The chemical problem at this site on the Rhodospirillales phasin family protein was to cover a long, largely nonpolar helical surface while accommodating its scattered polar groups. The starting minibinder was a pair of helices, 63 residues in all.

Target: MTDKFAAATKTFEDAVSAAKQNVDGLVKSQQEQFEKASAQILKGFDELTALTKGNVDAVVKSGTIVAKGAEEAGKQVASFTQSSLEKSAATGKALLAVKTIQELVELQSSFAKASFETFVKESAKLQELSLKTAKDAFAPINDRLQVTVETLSKPVAAKAA

Starting binder: SHHIRRTLRRTIGQLERAARRLRRILREEREEGGPEEEIRAIEEMIRTAEEMIRMLERLLRAA

Structure prediction before any mutation:
Amino acid sequence: MTDKFAAATKTFEDAVSAAKQNVDGLVKSQQEQFEKASAQILKGFDELTALTKGNVDAVVKSGTIVAKGAEEAGKQVASFTQSSLEKSAATGKALLAVKTIQELVELQSSFAKASFETFVKESAKLQELSLKTAKDAFAPINDRLQVTVETLSKPVAAKAA
Amino acid sequence: SHHIRRTLRRTIGQLERAARRLRRILREEREEGGPEEEIRAIEEMIRTAEEMIRMLERLLRAA
Repeated sequence: MTDKFAAATKTFEDAVSAAKQNVDGLVKSQQEQFEKASAQILKGFDELTALTKGNVDAVVKSGTIVAKGAEEAGKQVASFTQSSLEKSAATGKALLAVKTIQELVELQSSFAKASFETFVKESAKLQELSLKTAKDAFAPINDRLQVTVETLSKPVAAKAA
Repeated sequence: SHHIRRTLRRTIGQLERAARRLRRILREEREEGGPEEEIRAIEEMIRTAEEMIRMLERLLRAA
């Protein structure tokens, strides 16, 4: 969630809260005919703001999932880097024991092959994490799209009355 | 009636100022290439505030 989105959310929530308080006060002002009109407006406010808040909450949830996925990816990269350095150091020590050119070629080839295979495997793991994170992050957004479409395509006339 | 109309006009003003601030934030977010989901949510906040203003304006005319 960006700082600007947080600022927008606070601006919207503060304004809605103030408007609800003001209209609620009018409902309680005891002019009977105006009380009914004000109460209808307050009900409309509640319905509209609940829809908007649900969508905002979904964006927040999605952002949290992305942040957690990024943290997990960072841990995987750090672990891979440390393991790779340890393996490189071990190969360096093994080079000191090499006595023939054939042994040297075999050691370098084995290290290169193992390093490549490890890199491919770790890259696949990161890709799986990225895809899972994207799927999980999109789910709350998608759920809110369905709710929004259903809410806006259904009895608006009853709410406007 | 005087109190009711004054309260409604004050509330409309508060929502109008909030909508202007939201439009400023939206413009900045678009320029920075912010996340599309956040942009759409801010657009919805603006639409909701504007609909609330319209509801209050109808109520003001009835007052």

The binder's first helix ran along the target from Lys4 to Phe34, while its second met target Phe5, Phe12, Phe45 and their neighbours. Nothing was assayed: all structures and effects on binding were model predictions. Each mutant was made from the best binder so far, called the parent.

## Mutant 1

Changing glutamate 32 to tyrosine, methionine 45 to leucine, alanine 49 to phenylalanine and leucine 56 to tryptophan gave a far worse predicted binder than the parent. No reliable pose emerged. Binder Glu32 had formed a salt bridge with target Lys4, and binder Met45 had covered target Phe5, Ala8, Thr9 and Phe12, so both charge pairing and fit may have suffered.

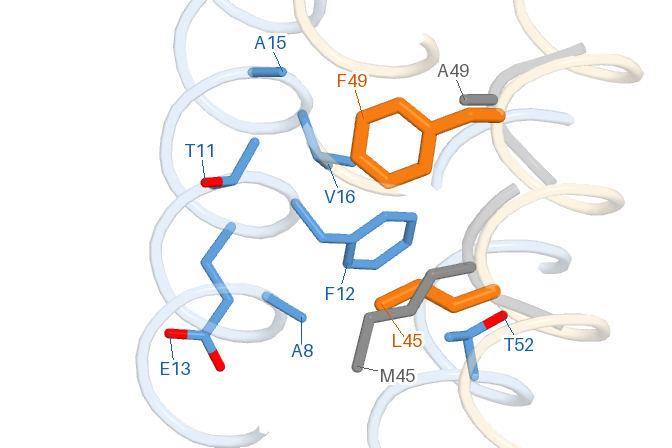
Leu45 and Phe49 overlaid on the parent's pose near target Ala8 and Phe12, with old side chains gray, new ones orange and target residues blue. Dashes in these pictures mark polar contacts in a single prediction; the text goes by what most predictions agree on, which may be fewer bonds.

## Mutant 2

With glutamate 38 to tryptophan, alanine 49 to tyrosine, glutamate 51 to tyrosine and leucine 59 to phenylalanine, the binder performed far worse in prediction. Its placement was uncertain. Tryptophan lacked the carboxylate with which binder Glu38 had hydrogen-bonded to target Thr2, and the added rings may have crowded the interface.

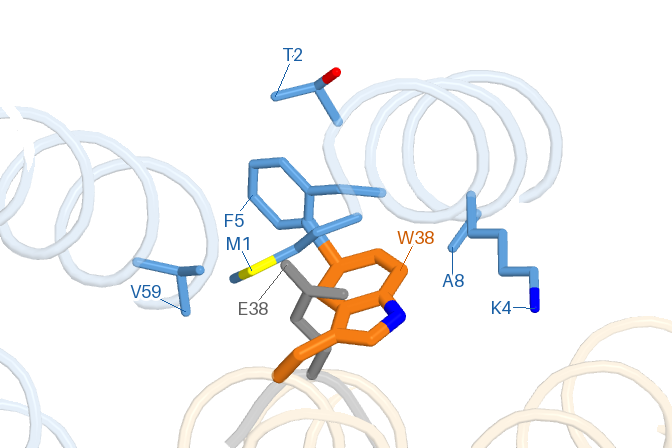
Glutamate 38 to tryptophan, near target Thr2 and Phe5.

## Mutant 3

Isoleucine 4 to arginine, alanine 18 to histidine, arginine 58 to glutamate and alanine 63 to isoleucine were together computed to be strongly destabilizing for binding. No dependable complex resulted. Binder Ile4 had rested on target Leu26 and Phe34, a nonpolar patch presumably ill suited to a charge.

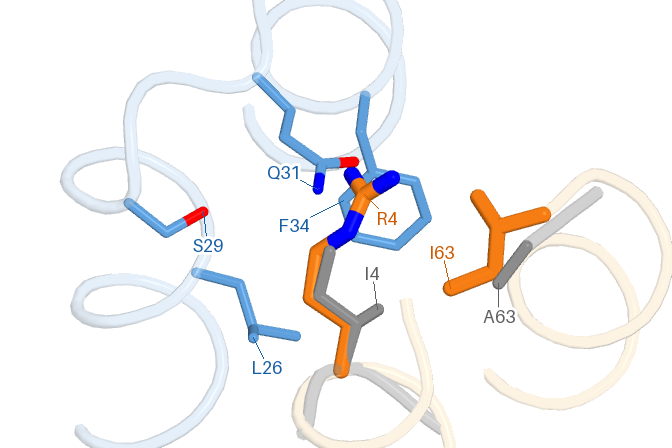
Arg4 and Ile63 overlaid on the parent's pose near target Leu26 and Phe34.

## Mutant 4

Glutamate 29 to leucine with alanine 49 to leucine was a predicted improvement, and became the parent. Binder Leu29 traded a hydrogen bond to target Thr2 for packing against Thr2 and Lys4. Binder Leu49 reached target Phe12, which alanine had only grazed, plausibly filling a gap. Neither mutation was tested alone.

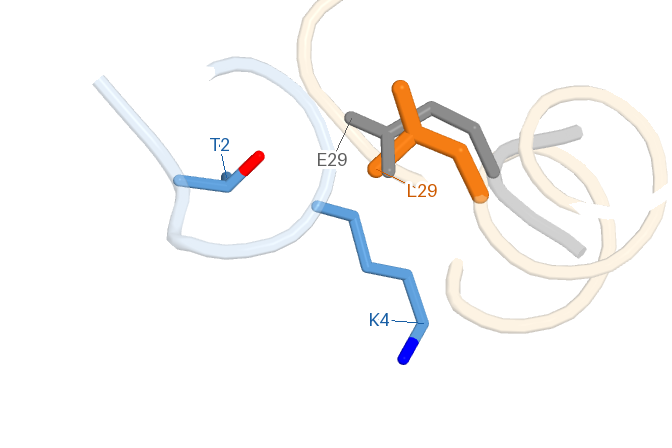
Glutamate 29 to leucine, beside target Thr2 and Lys4.

## Mutant 5

Given leucine 8 to glutamate, threonine 11 to valine, glutamate 32 to lysine and methionine 45 to glutamine, the binder was expected to bind far worse. The model could not place it confidently. Polar groups replaced those covering target Leu26 and Phe12, valine could not hydrogen-bond to target Asn22, and binder Lys32 might have repelled target Lys4.

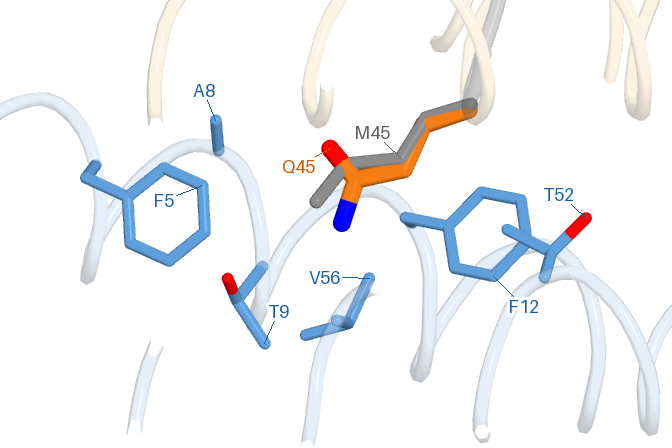
Gln45 overlaid on the parent's pose near target Phe5 and Phe12.

## Mutant 6

The mutant carrying histidine 3 to tyrosine, arginine 40 to valine, alanine 41 to glycine and glutamate 51 to arginine was a far better predicted binder, and was carried forward. Binder Tyr3 lay on target Leu26 and Ser29, and binder Val40 on target Val59, where their predecessors had no lasting contact. Binder Arg51 kept target Leu48 and added Leu152. Binder Gly41 only brushed target Phe5, but its small size may have let the helix settle closer, since binder Glu37 now reached target Val60 and Gly63.

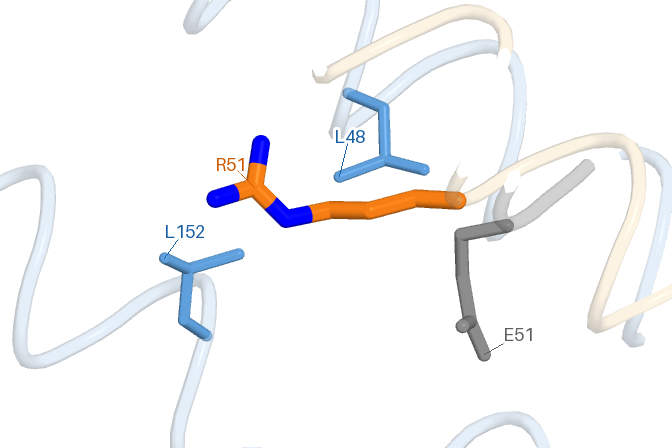
Glutamate 51 to arginine, beside target Leu48 and Leu152.

## Mutant 7

With arginine 21 to threonine and proline 35 to leucine, modelled performance fell far below the parent's. The binder shifted: its residue 21 left target Thr11, its loop residue 35 moved from target Thr2 to Thr81, and its Glu38 lost a hydrogen bond to the target Thr2 backbone. Which mutation drove the move was unclear.

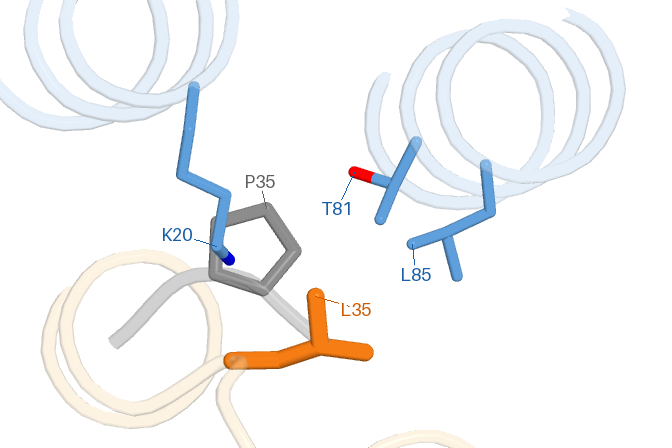
Proline 35 to leucine near target Thr81 and Leu85, with the parent overlaid on the new pose.

## Mutant 8

Tyrosine 3 to methionine with methionine 55 to valine was predicted to destabilize binding greatly. Binder Met3 lost the ring's hold on target Leu26 and Ser29. The shorter binder Val55 kept target Ile41 and Phe45 but missed Gly44. A glycine leaves a hollow in a helix surface, which methionine probably filled better.

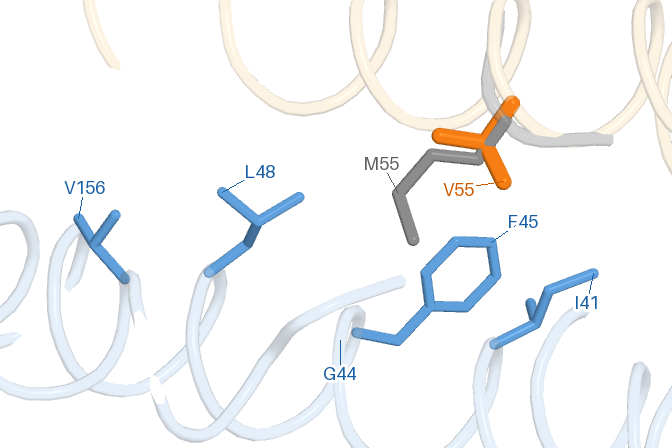
Methionine 55 to valine, near target Ile41, Gly44 and Phe45.

## Mutant 9

Leucine 8 to phenylalanine, glutamate 32 to alanine, arginine 51 to asparagine and leucine 56 to tyrosine amounted to a large predicted setback. No convincing pose was found. The salt bridge to target Lys4 became impossible, and rings may have been too bulky where leucines had met target Leu26 and Phe45.

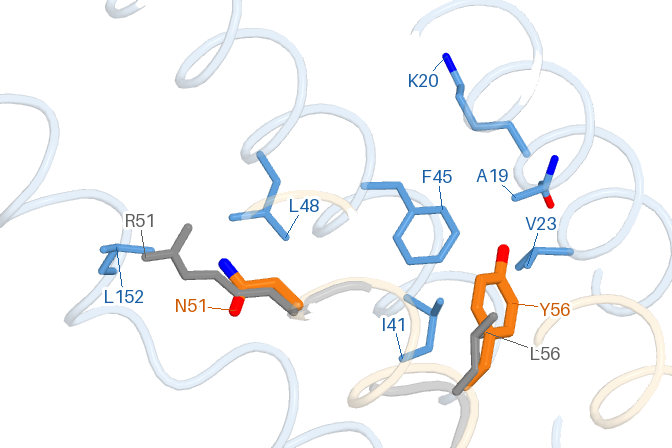
Tyr56 and Asn51 overlaid on the parent's pose near target Phe45 and Leu48.

## Mutant 10

With leucine 15 to asparagine, proline 35 to arginine, glycine 41 to alanine and methionine 52 to alanine, much weaker binding was expected. The pose was unresolved. Binder Leu15 had covered target Ala15 and Ala19, and binder Met52 had spanned target Val16, Phe45 and Leu48; polar or short replacements probably left these surfaces bare.

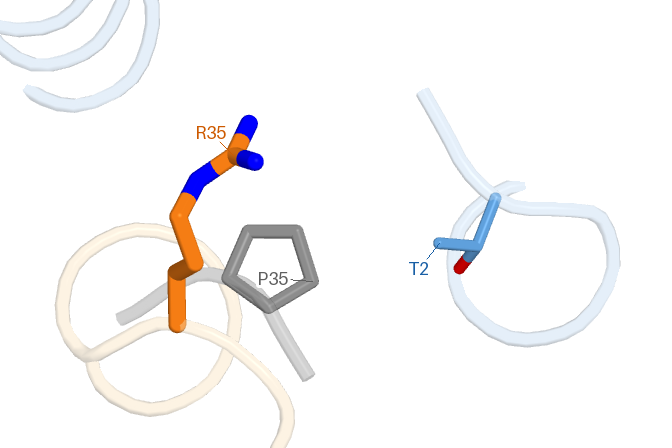
Arg35 overlaid on the parent's pose near target Thr2.

## Mutant 11

Methionine 45 to alanine, leucine 49 to isoleucine, methionine 52 to alanine and alanine 62 to leucine produced a far worse predicted binder. It had no trustworthy pose. Truncating both methionines probably hollowed out the packing around target Phe12 and Phe45.

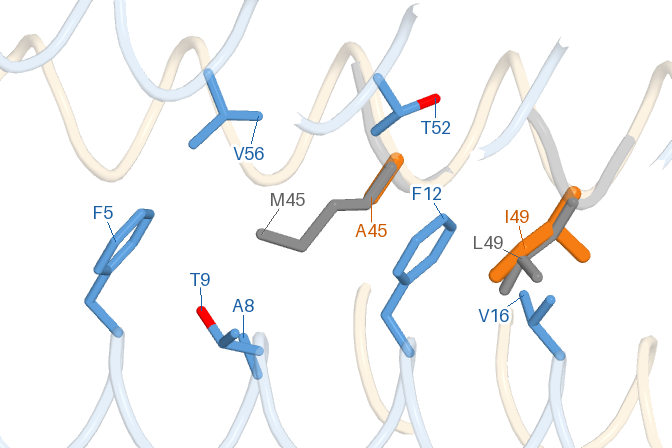
Ala45 and Ile49 overlaid on the parent's pose near target Phe12 and Val16.

## Mutant 12

The form with isoleucine 4 to valine, isoleucine 42 to threonine, glutamate 44 to methionine and arginine 58 to proline performed better in prediction, and became the parent. Binder Val4 still touched target Leu26 and Phe34, Thr42 eased away from target Phe5 and Ala8, and Pro58 stayed outside the interface. Binder Met44 gave up target Thr52 and a hydrogen bond to Asn55 but still lay on Asn55 and Val56. Removing a charge there may have helped, though the contacts did not clearly explain the gain.

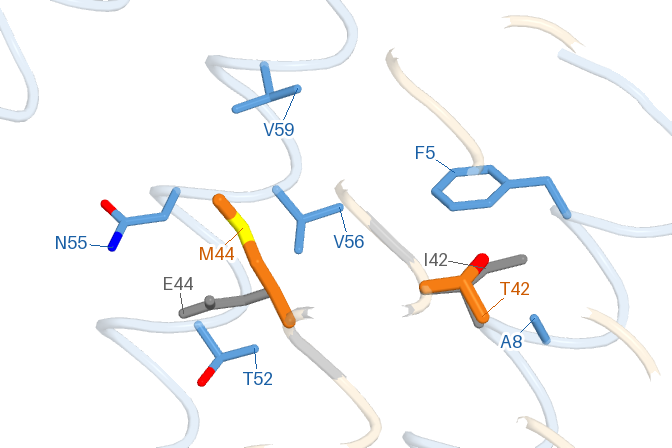
Glutamate 44 to methionine and isoleucine 42 to threonine, near target Phe5, Asn55 and Val56.

## Mutant 13

Tyrosine 3 to phenylalanine, glutamate 37 to proline, glycine 41 to tryptophan and methionine 44 to valine were computed to be highly destabilizing for binding. Binder Phe3 preserved tyrosine's contacts, and Trp41 reached as far as target Arg144 and Thr148. However, binder residues 37, 40 and 44 largely left the target's Asn55 to Gly63 stretch, and binder Thr48 lost its hydrogen bond to target Thr52. The bulky indole may have wedged the helices apart.

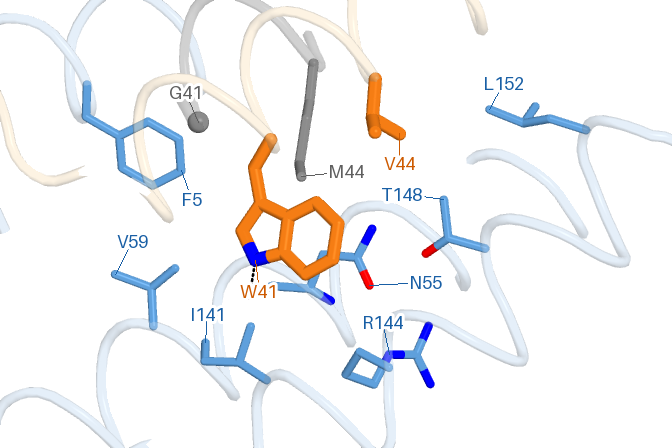
Glycine 41 to tryptophan and methionine 44 to valine, near target Asn55, Val59 and Thr148.

## Mutant 14

Arginine 10 to phenylalanine, alanine 18 to valine, glutamate 32 to valine and methionine 44 to arginine were a severe setback in the model. No secure pose remained. Target Lys4 again lost its charged partner, and arginine may have suited target Val56 poorly.

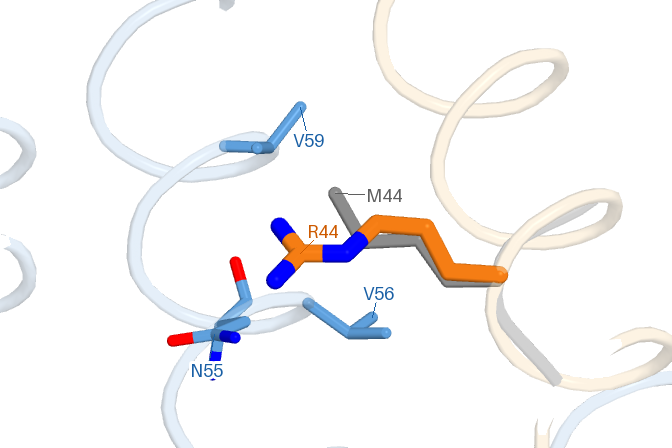
Arg44 overlaid on the parent's pose near target Asn55 and Val56.

## Mutant 15

Given valine 4 to methionine, glutamate 37 to leucine, glutamate 38 to valine and methionine 45 to phenylalanine, the binder was predicted to bind far worse. None of the new residues held a consistent contact. Valine could not reproduce the hydrogen bonds to target Thr2, which may have helped keep the binder in register.

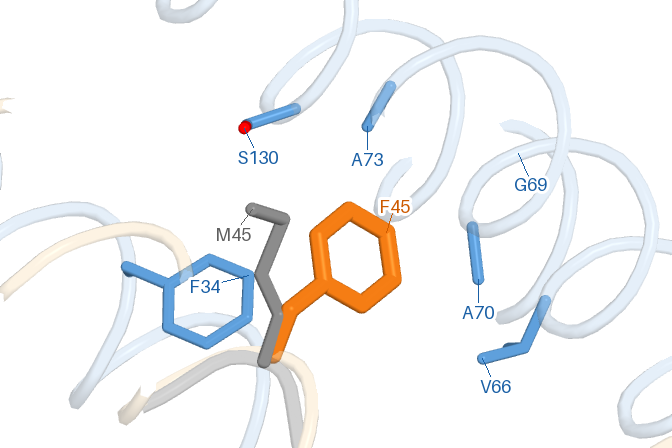
Methionine 45 to phenylalanine near target Val66 and Ala70, with the parent overlaid on the new pose.

## Mutant 16

The mutant with valine 4 to isoleucine, glutamate 38 to aspartate, methionine 52 to aspartate and leucine 56 to methionine was a much poorer predicted binder. Its position was indeterminate. Binder Asp38 may have been too short to reach target Thr2, and Asp52 put a charge where methionine had met target Val16, Phe45 and Leu48.

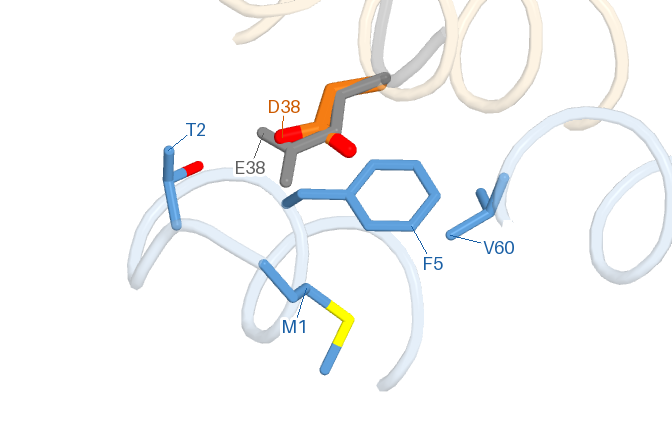
Asp38 overlaid on the parent's pose near target Met1 and Thr2.

## Mutant 17

With arginine 21 to lysine and threonine 48 to glutamate, the binder performed worse in prediction. Binder Lys21 still touched target Thr11, while Glu48 kept a hydrogen bond to target Thr52 and added bonding to Thr49. That may not have repaid the cost of stripping water from a carboxylate beside target Phe12 and Leu48.

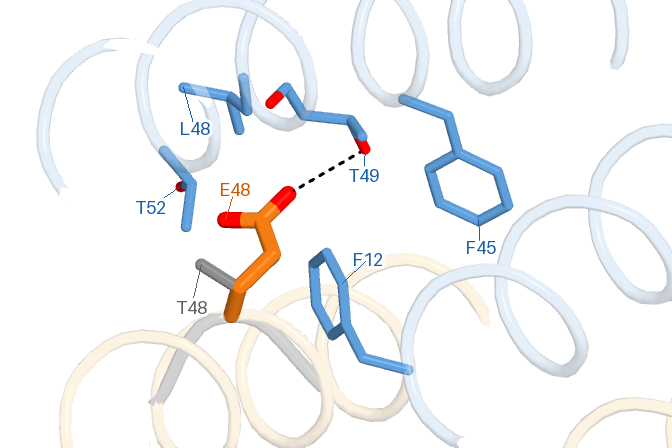
Threonine 48 to glutamate, among target Phe12, Thr49 and Thr52.

## Mutant 18

Glutamate 28 to aspartate, glutamate 37 to aspartate, methionine 45 to phenylalanine and leucine 59 to phenylalanine were predicted to destabilize binding. Both aspartates kept their contacts, and binder Phe45 added target Thr52 and Val56. However, binder Phe59 exchanged target Phe34 for Ala37, and binder Thr11 lost packing against target Asn22. The rigid rings may have disturbed the fit.

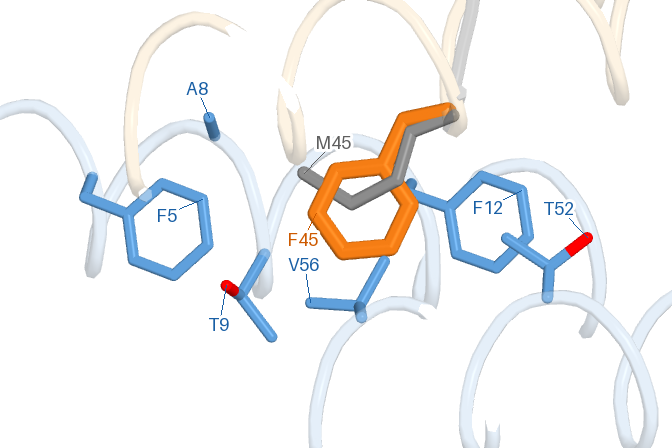
Methionine 45 to phenylalanine, among target Phe5, Phe12 and Val56.

## Mutant 19

Leucine 15 to isoleucine with proline 35 to glutamate was a wash in the prediction, and the parent was retained. Binder Ile15 kept target Ala19 but lost Ala15, and Glu35 left target Thr2, suggesting that neither lost contact was essential.

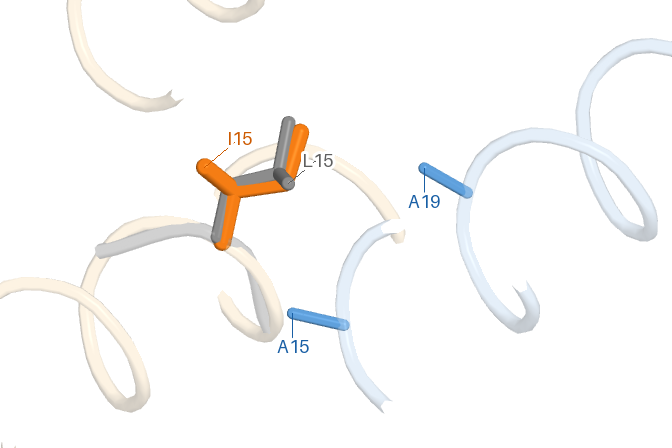
Leucine 15 to isoleucine, beside target Ala15 and Ala19.

## What the predictions favored

The best design was mutant 12, which also carried the mutations of mutants 4 and 6. It had a confidently modelled interface and was predicted to bind far better than the starting binder.

Final binder: SHYVRRTLRRTIGQLERAARRLRRILRELREEGGPEEEIVGTEMMIRTLERMIRMLEPLLRAA

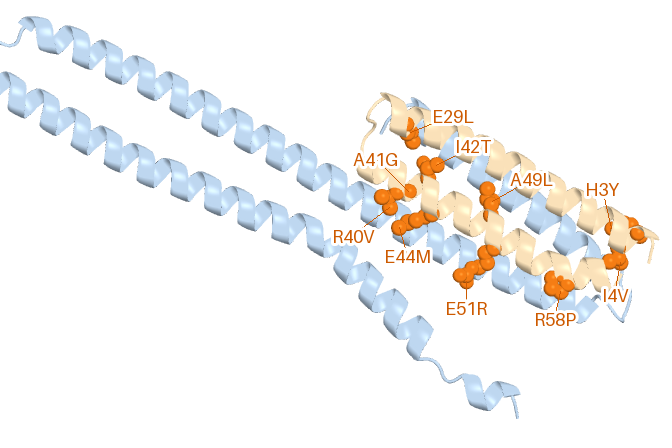
The final complex, with the target pale blue, the binder pale orange and side chains changed from the start as orange spheres.

Because mutations came in groups, preferences at single positions remained inferences. The predictions favored a flexible nonpolar core: binder Met45, Leu49, Met52, Met55 and Leu56 against target Phe5, Phe12, Val16, Ile41 and Phe45. Around target Leu26 and Phe34 they favored a ring at binder position 3 and modest aliphatic side chains at 4, 8 and 59. Near target Asn55 to Val59, they favored binder Val40, Gly41 and Met44.

The favored polar anchors were binder Glu32 for target Lys4, Glu38 for target Thr2, Thr11 for target Asn22 and Thr48 for target Thr52. The changes to avoid were removing those anchors, shortening the core methionines, burying charges and crowding the second helix with aromatic rings, even when doing so added contacts.